# Mutations of an antibody Fv against a bacterial SH3b domain-containing protein

The starting Fv covers a surface of the SH3b domain-containing protein that combines an exposed aromatic patch, several acidic side chains and the backbone near the N-terminus. All structures and effects described here come from a structure prediction model, and real binding may differ.

Target: MSAINVRDLAPGTSIVLADGAEAEIVTNPGDGMWLFARYLSSPRDPTLVGQEEMIFAPDVVALGR

Starting Fv: VH: EVQLQQSGADLVKPGASVKLSCTASGFTYTNIMFHWVKQRPEQGLEWIGRIVTRSGYIKYDPKFQGKATITTDTSSNTAYLQLSSLTSEDTAVYYCASYGPLPMPPRMYWGQGTSVTVSS VL: DIQMTQSPASLSASVGETVTITCRASGNISYYLAWYQQKQGKSPQLLVYSTSNLADGVPSRFSGSGSGTQYSLKINSLQPEDFGSYYCQHESGGTMTFGGGTKLEIK

Binder residues are marked HC (heavy chain) or LC (light chain), and unmarked residues belong to the target. Numbering is sequential along each chain. Each mutant is made from the running best, initially the starting Fv, and compared with it.

## HC S55T

HC S55T gives a large predicted loss. The CDR-H2 serine packs against R44 and shares a backbone hydrogen bond with it, whereas threonine contacts and hydrogen-bonds to D59. HC R54 also loses its hydrogen bond to T47, suggesting that the added methyl group unsettles the loop in this background.

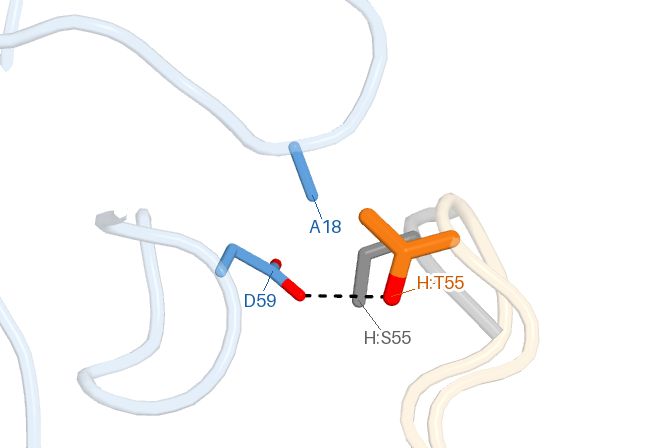
HC S55T near A18 and D59, with the old binder laid onto the new pose (old side chain gray, new side chain orange, target residues blue). Each close-up shows one of several predicted models, with close polar atoms joined by dashes; the text follows the consensus of the predictions, so the two can differ.

## HC Y99L

With HC Y99L, predicted affinity decreases sharply. The CDR-H3 tyrosine lies against W34 and F56, and the mutant cannot be placed reliably. Leucine is hydrophobic but probably lacks the reach and flat face that suit these rings.

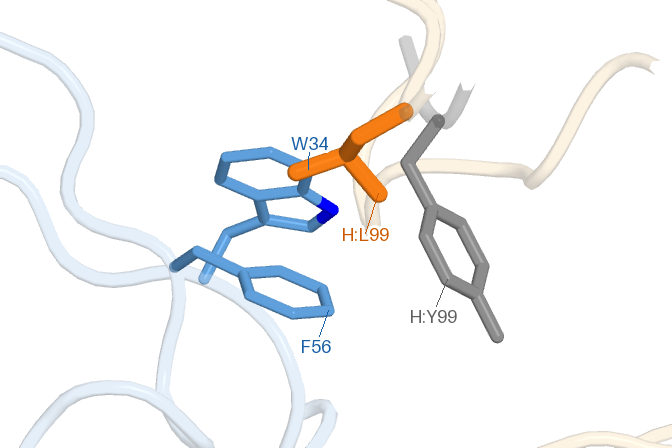
HC Y99L near W34 and F56, laid onto the earlier design's pose.

## HC M33W + HC R54F + LC E91I

HC M33W + HC R54F + LC E91I is predicted to bind much worse, with no dependable binding mode. Originally, HC M33 rests on W34 and F56, LC E91 on F56, and HC R54 forms salt bridges with D45 and E53. Lost charge pairing and crowding at the aromatic patch are both plausible causes.

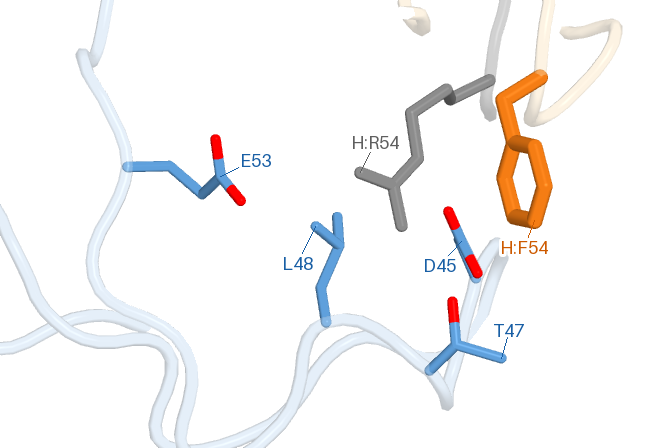
HC R54F near D45, T47, L48 and E53, laid onto the earlier design's pose.

## HC R54S

HC R54S comes out far behind in the prediction, and its placement is uncertain. Besides pairing with D45 and E53, the CDR-H2 arginine hydrogen-bonds to T47 and lies along L48. Short, neutral serine cannot reproduce this, which suggests that both length and positive charge matter.

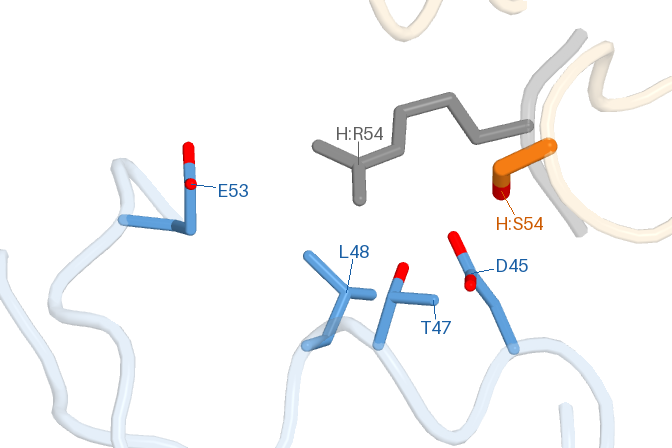
HC R54S near D45, T47, L48 and E53, laid onto the earlier design's pose.

## HC P106F + LC Y31E + LC S50Y

HC P106F + LC Y31E + LC S50Y leaves predicted affinity about level. HC F106 keeps the proline's contact with M33 but not with W34. LC Y31 covers N5, R7 and G32 and bonds to the V6 and G32 backbone, while glutamate only grazes N5. However, LC Y50 now covers R7 and G32 and hydrogen-bonds to N5, so one tyrosine may stand in for the other. The mutations are not retained.

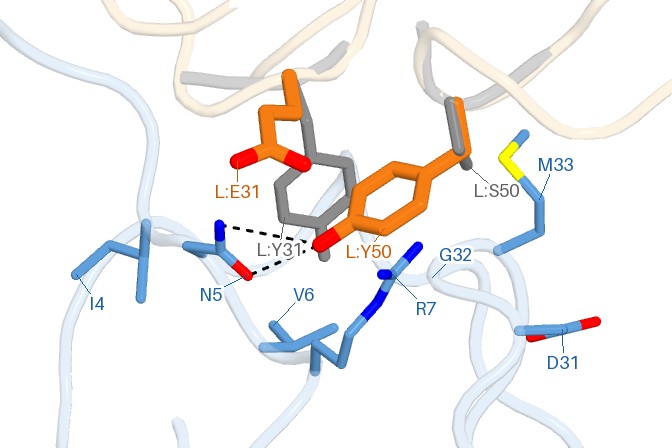
LC S50Y and LC Y31E near N5, V6, R7, D31, G32 and M33.

## HC Y99L + HC P106L + LC S50W

The combination HC Y99L + HC P106L + LC S50W is far inferior by the score. In a different pose, HC L99 reaches W34 but not F56, and HC L106 trades M33 for P29. LC W50 lies over P29, G30 and D31 without the serine's hydrogen bonds to R7 and D31. HC Y99L is already costly alone, so the other mutations cannot be judged.

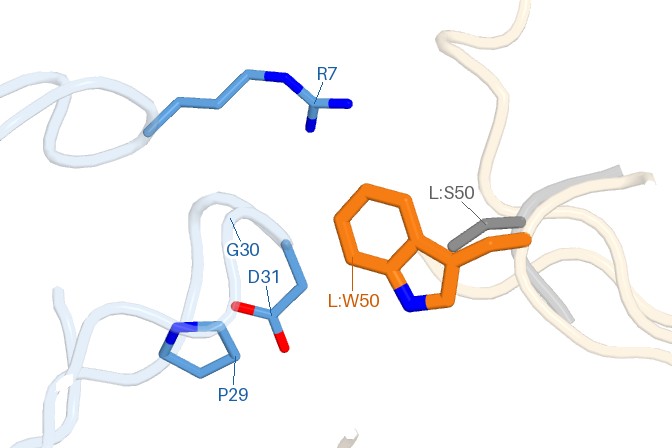
LC S50W near R7, P29, G30 and D31, with the old binder laid onto the new pose.

## LC N53L

LC N53L makes no appreciable difference to predicted binding. Leucine in CDR-L2 turns a glancing contact with D31 into close packing, but LC S50 loses its backbone hydrogen bond to R7. These effects may cancel, and the running best is unchanged.

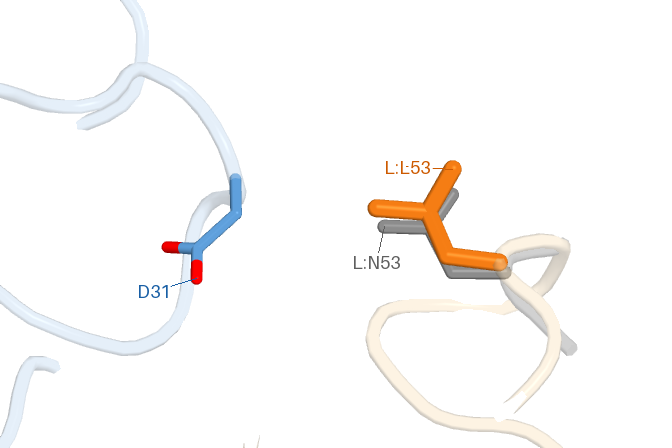
LC N53L beside D31.

## HC L102V + LC N28V + LC N53F

HC L102V + LC N28V + LC N53F produces a large predicted loss. All the replaced residues are peripheral. HC V102 stays marginal, LC V28 makes no lasting contact, and LC F53 settles against R7 and D31. Despite new heavy-chain contacts with F36 and E53, HC P101 leaves W34 and M54. Disturbed CDR-H3 packing may explain the loss, though no mutation is isolated.

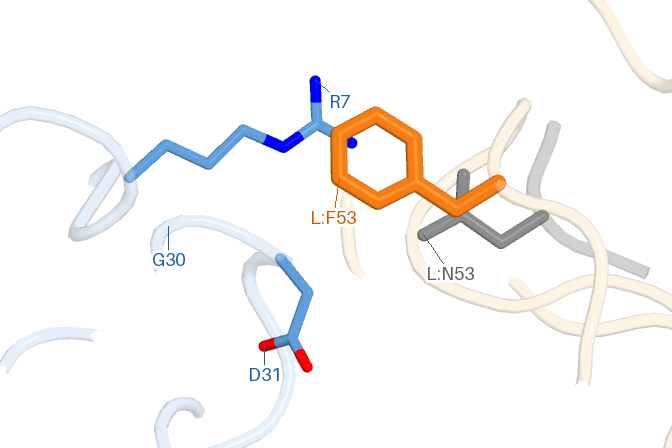
LC N53F near R7, G30 and D31.

## LC S52D

LC S52D comes out about even in the prediction and is not kept. The serine has no regular partner, while aspartate forms a salt bridge with R7. At the interface edge, such a pair may barely repay the cost of shedding water.

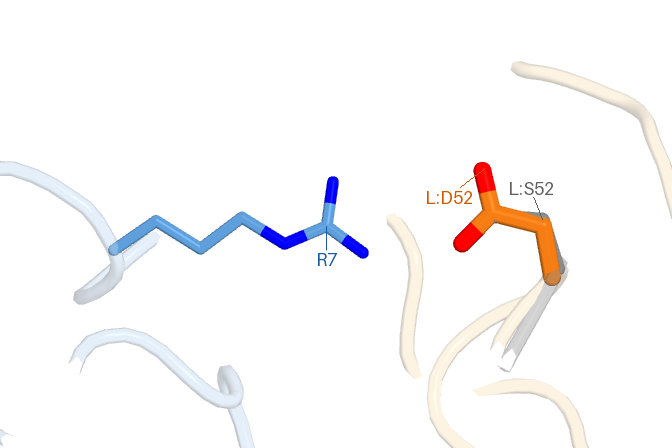
LC S52D beside R7.

## LC E91Y

Predicted affinity decreases steeply with LC E91Y. The CDR-L3 glutamate packs against F56, and the mutant has no reliable position on the target. An aromatic partner might seem suitable, but the tyrosine ring may not fit the available space.

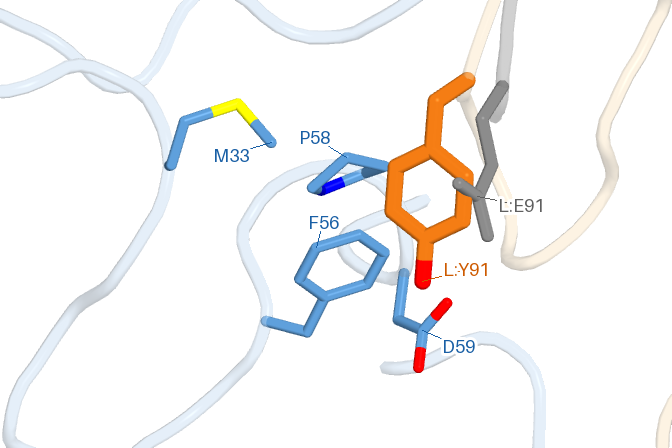
LC E91Y near M33, F56, P58 and D59, laid onto the earlier design's pose.

## HC S55D + HC Y57E + HC P106R

HC S55D + HC Y57E + HC P106R falls far behind in the prediction, leaving the complex poorly defined. HC S55 and HC Y57 normally flank R44, with the tyrosine also covering A18 and D19 and bonding to the A18 backbone. The new acids could attract R44 but be repelled by D19 and D45, while HC R106 brings charge to nonpolar M33 and W34. Any of these could contribute.

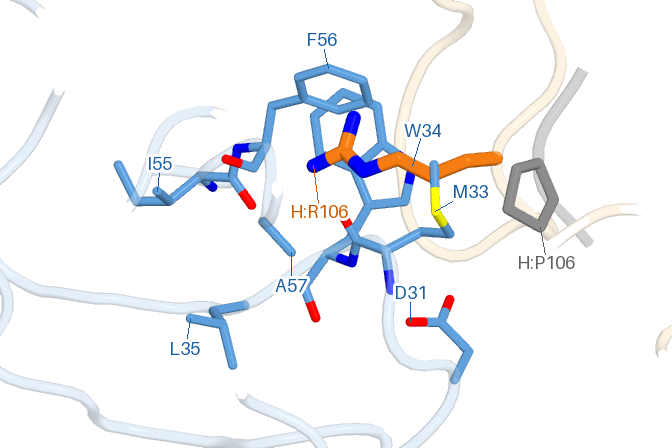
HC P106R near D31, M33, W34 and F56, laid onto the earlier design's pose.

## HC S55T + LC S30N + LC N53L

HC S55T + LC S30N + LC N53L yields a predicted gain and becomes the running best. In CDR-L1, LC N30 hydrogen-bonds to the A3 backbone, which the serine only brushes. LC L53 packs on D31, HC T55 stays against R44, and LC Y32 gains contact with M33 as HC P106 loses it. Alone, HC S55T is harmful and LC N53L neutral, so the asparagine may help, but the gain belongs to the combination.

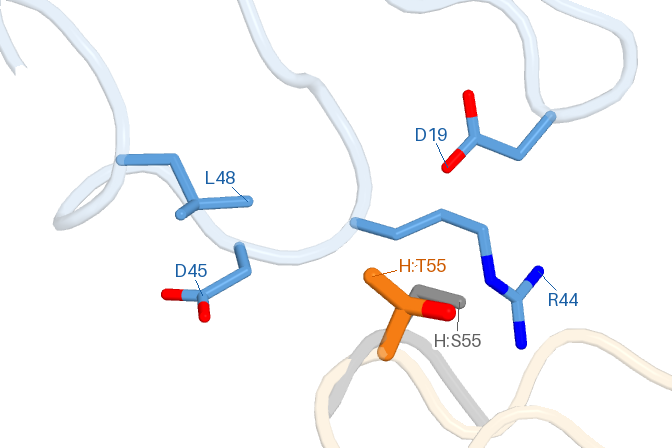
HC S55T near D19, R44, D45 and L48.

## LC S52D

On the new running best, LC S52D again leaves predicted affinity essentially unchanged and is set aside. Aspartate now only grazes R7, where serine makes no stable contact. The earlier salt bridge thus appears to depend on context.

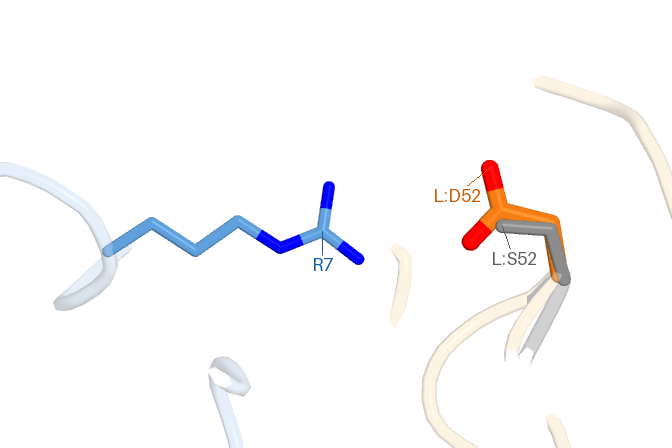
LC S52D near R7.

## HC Y57F + HC G100D + LC Y32F

The mutant HC Y57F + HC G100D + LC Y32F is predicted to bind far worse. The pose shifts, HC F57 moves from A18, D19 and R44 to F56 and P58, and HC D100 finds no steady partner. LC F32 meets R7 instead of the tyrosine's site around I4 and P58, and the HC R50 salt bridge with D59 disappears. Either missing hydroxyl or the added charge could be responsible.

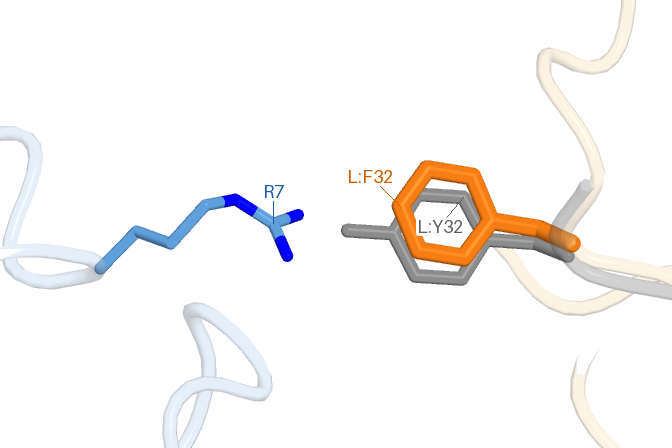
LC Y32F near R7, with the old binder laid onto the new pose.

## HC T55F + LC I29V + LC S92F

HC T55F + LC I29V + LC S92F is inferior by the score. The Fv adopts another pose, with HC F55 against D59 rather than R44. LC V29 and LC F92 lose their predecessors' faint contacts near A3. The move toward D59 recalls HC S55T alone, but its cause here is unresolved.

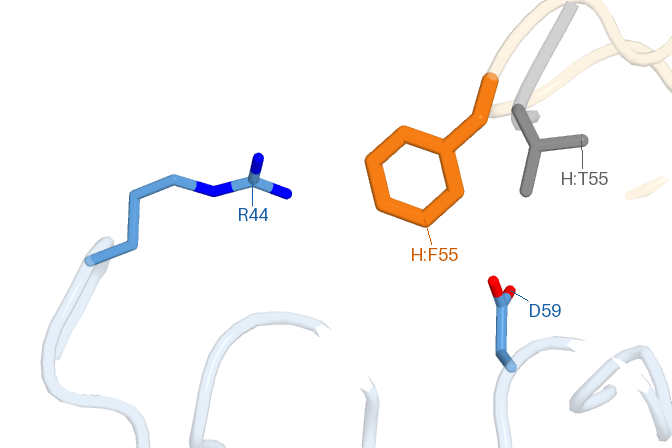
HC T55F with R44 and D59, the old binder laid onto the new pose.

## HC G100D

By itself, HC G100D causes a large predicted loss and prevents confident placement. The glycine makes only slight contact with W34 but sits between HC Y99 and HC P101, which both pack against it. Aspartate may distort this turn or force charge against the ring.

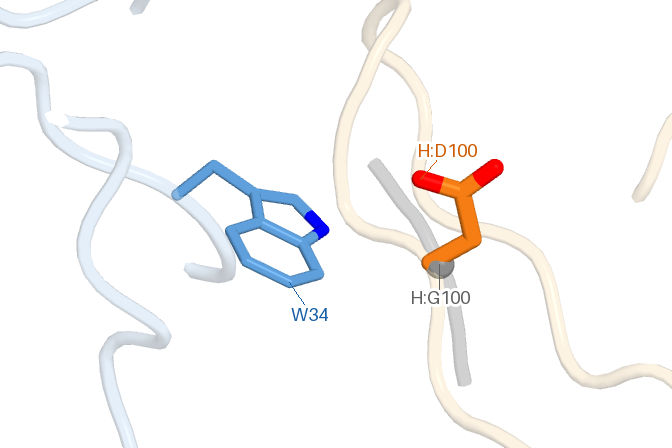
HC G100D near W34, laid onto the earlier design's pose.

## LC Y32G

Predicted affinity decreases with LC Y32G. The tyrosine contacts A3, I4, M33, A57 and P58 and hydrogen-bonds to the I4 backbone, none of which glycine maintains. The pose shifts and CDR-H3 loses contacts with W34 and F56, suggesting that this tyrosine helps orient the whole Fv.

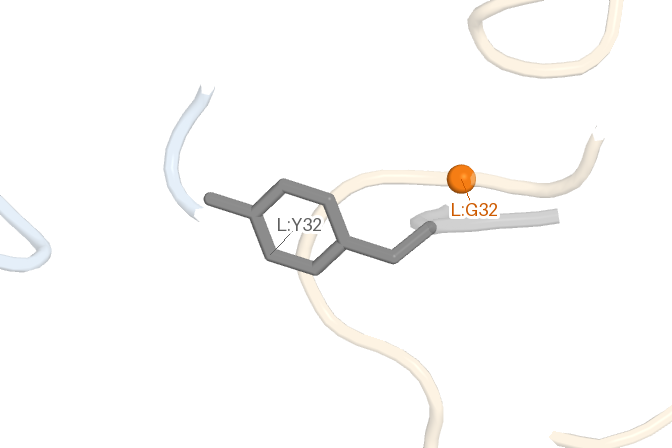
LC Y32G, with the old binder laid onto the new pose and no target residue close enough to draw.

## LC S50A

LC S50A comes out ahead in the prediction and is carried forward. Alanine keeps the backbone hydrogen bond with R7 and the packing on M33, while giving up the serine's other hydrogen bonds to R7 and D31. A methyl group may suit M33 better, although the contacts alone do not explain the gain.

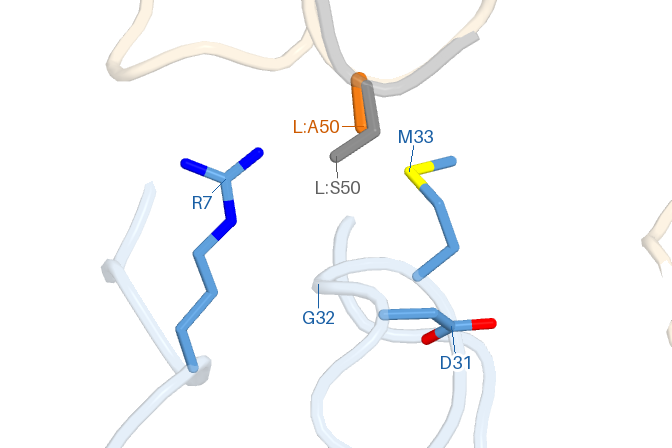
LC S50A near R7, D31, G32 and M33.

## Best design and the target's preferences

The best design carries HC S55T + LC S30N + LC S50A + LC N53L. It is predicted to bind better than the starting Fv, with moderate confidence in the modelled interface.

Its sequence: VH: EVQLQQSGADLVKPGASVKLSCTASGFTYTNIMFHWVKQRPEQGLEWIGRIVTRTGYIKYDPKFQGKATITTDTSSNTAYLQLSSLTSEDTAVYYCASYGPLPMPPRMYWGQGTSVTVSS VL: DIQMTQSPASLSASVGETVTITCRASGNINYYLAWYQQKQGKSPQLLVYATSLLADGVPSRFSGSGSGTQYSLKINSLQPEDFGSYYCQHESGGTMTFGGGTKLEIK

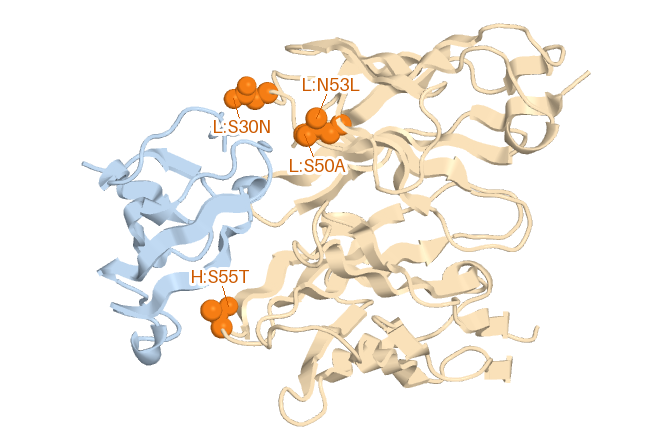
The final complex, with the target pale blue, the binder pale orange and side chains differing from the start as orange spheres.

The predictions favor covering W34 and F56 with aromatic HC Y99, supported by HC M33, HC P101 and LC E91, with glycine retained at HC 100. They favor arginine at HC 54 for D45 and E53, and the best design also keeps HC R50 against D59. Tyrosine at LC 32 supplies both packing and a bond to the target's backbone, as do the less clearly tested HC Y57 and LC Y31.

At the margins, the favored residues are alanine at LC 50 and, as a set, HC T55, LC N30 and LC L53. An added acid near R7 brings no predicted benefit. The changes to avoid are leucine at HC 99, aspartate at HC 100, tyrosine at LC 91, and stripping away the side chain of HC R54 or LC Y32.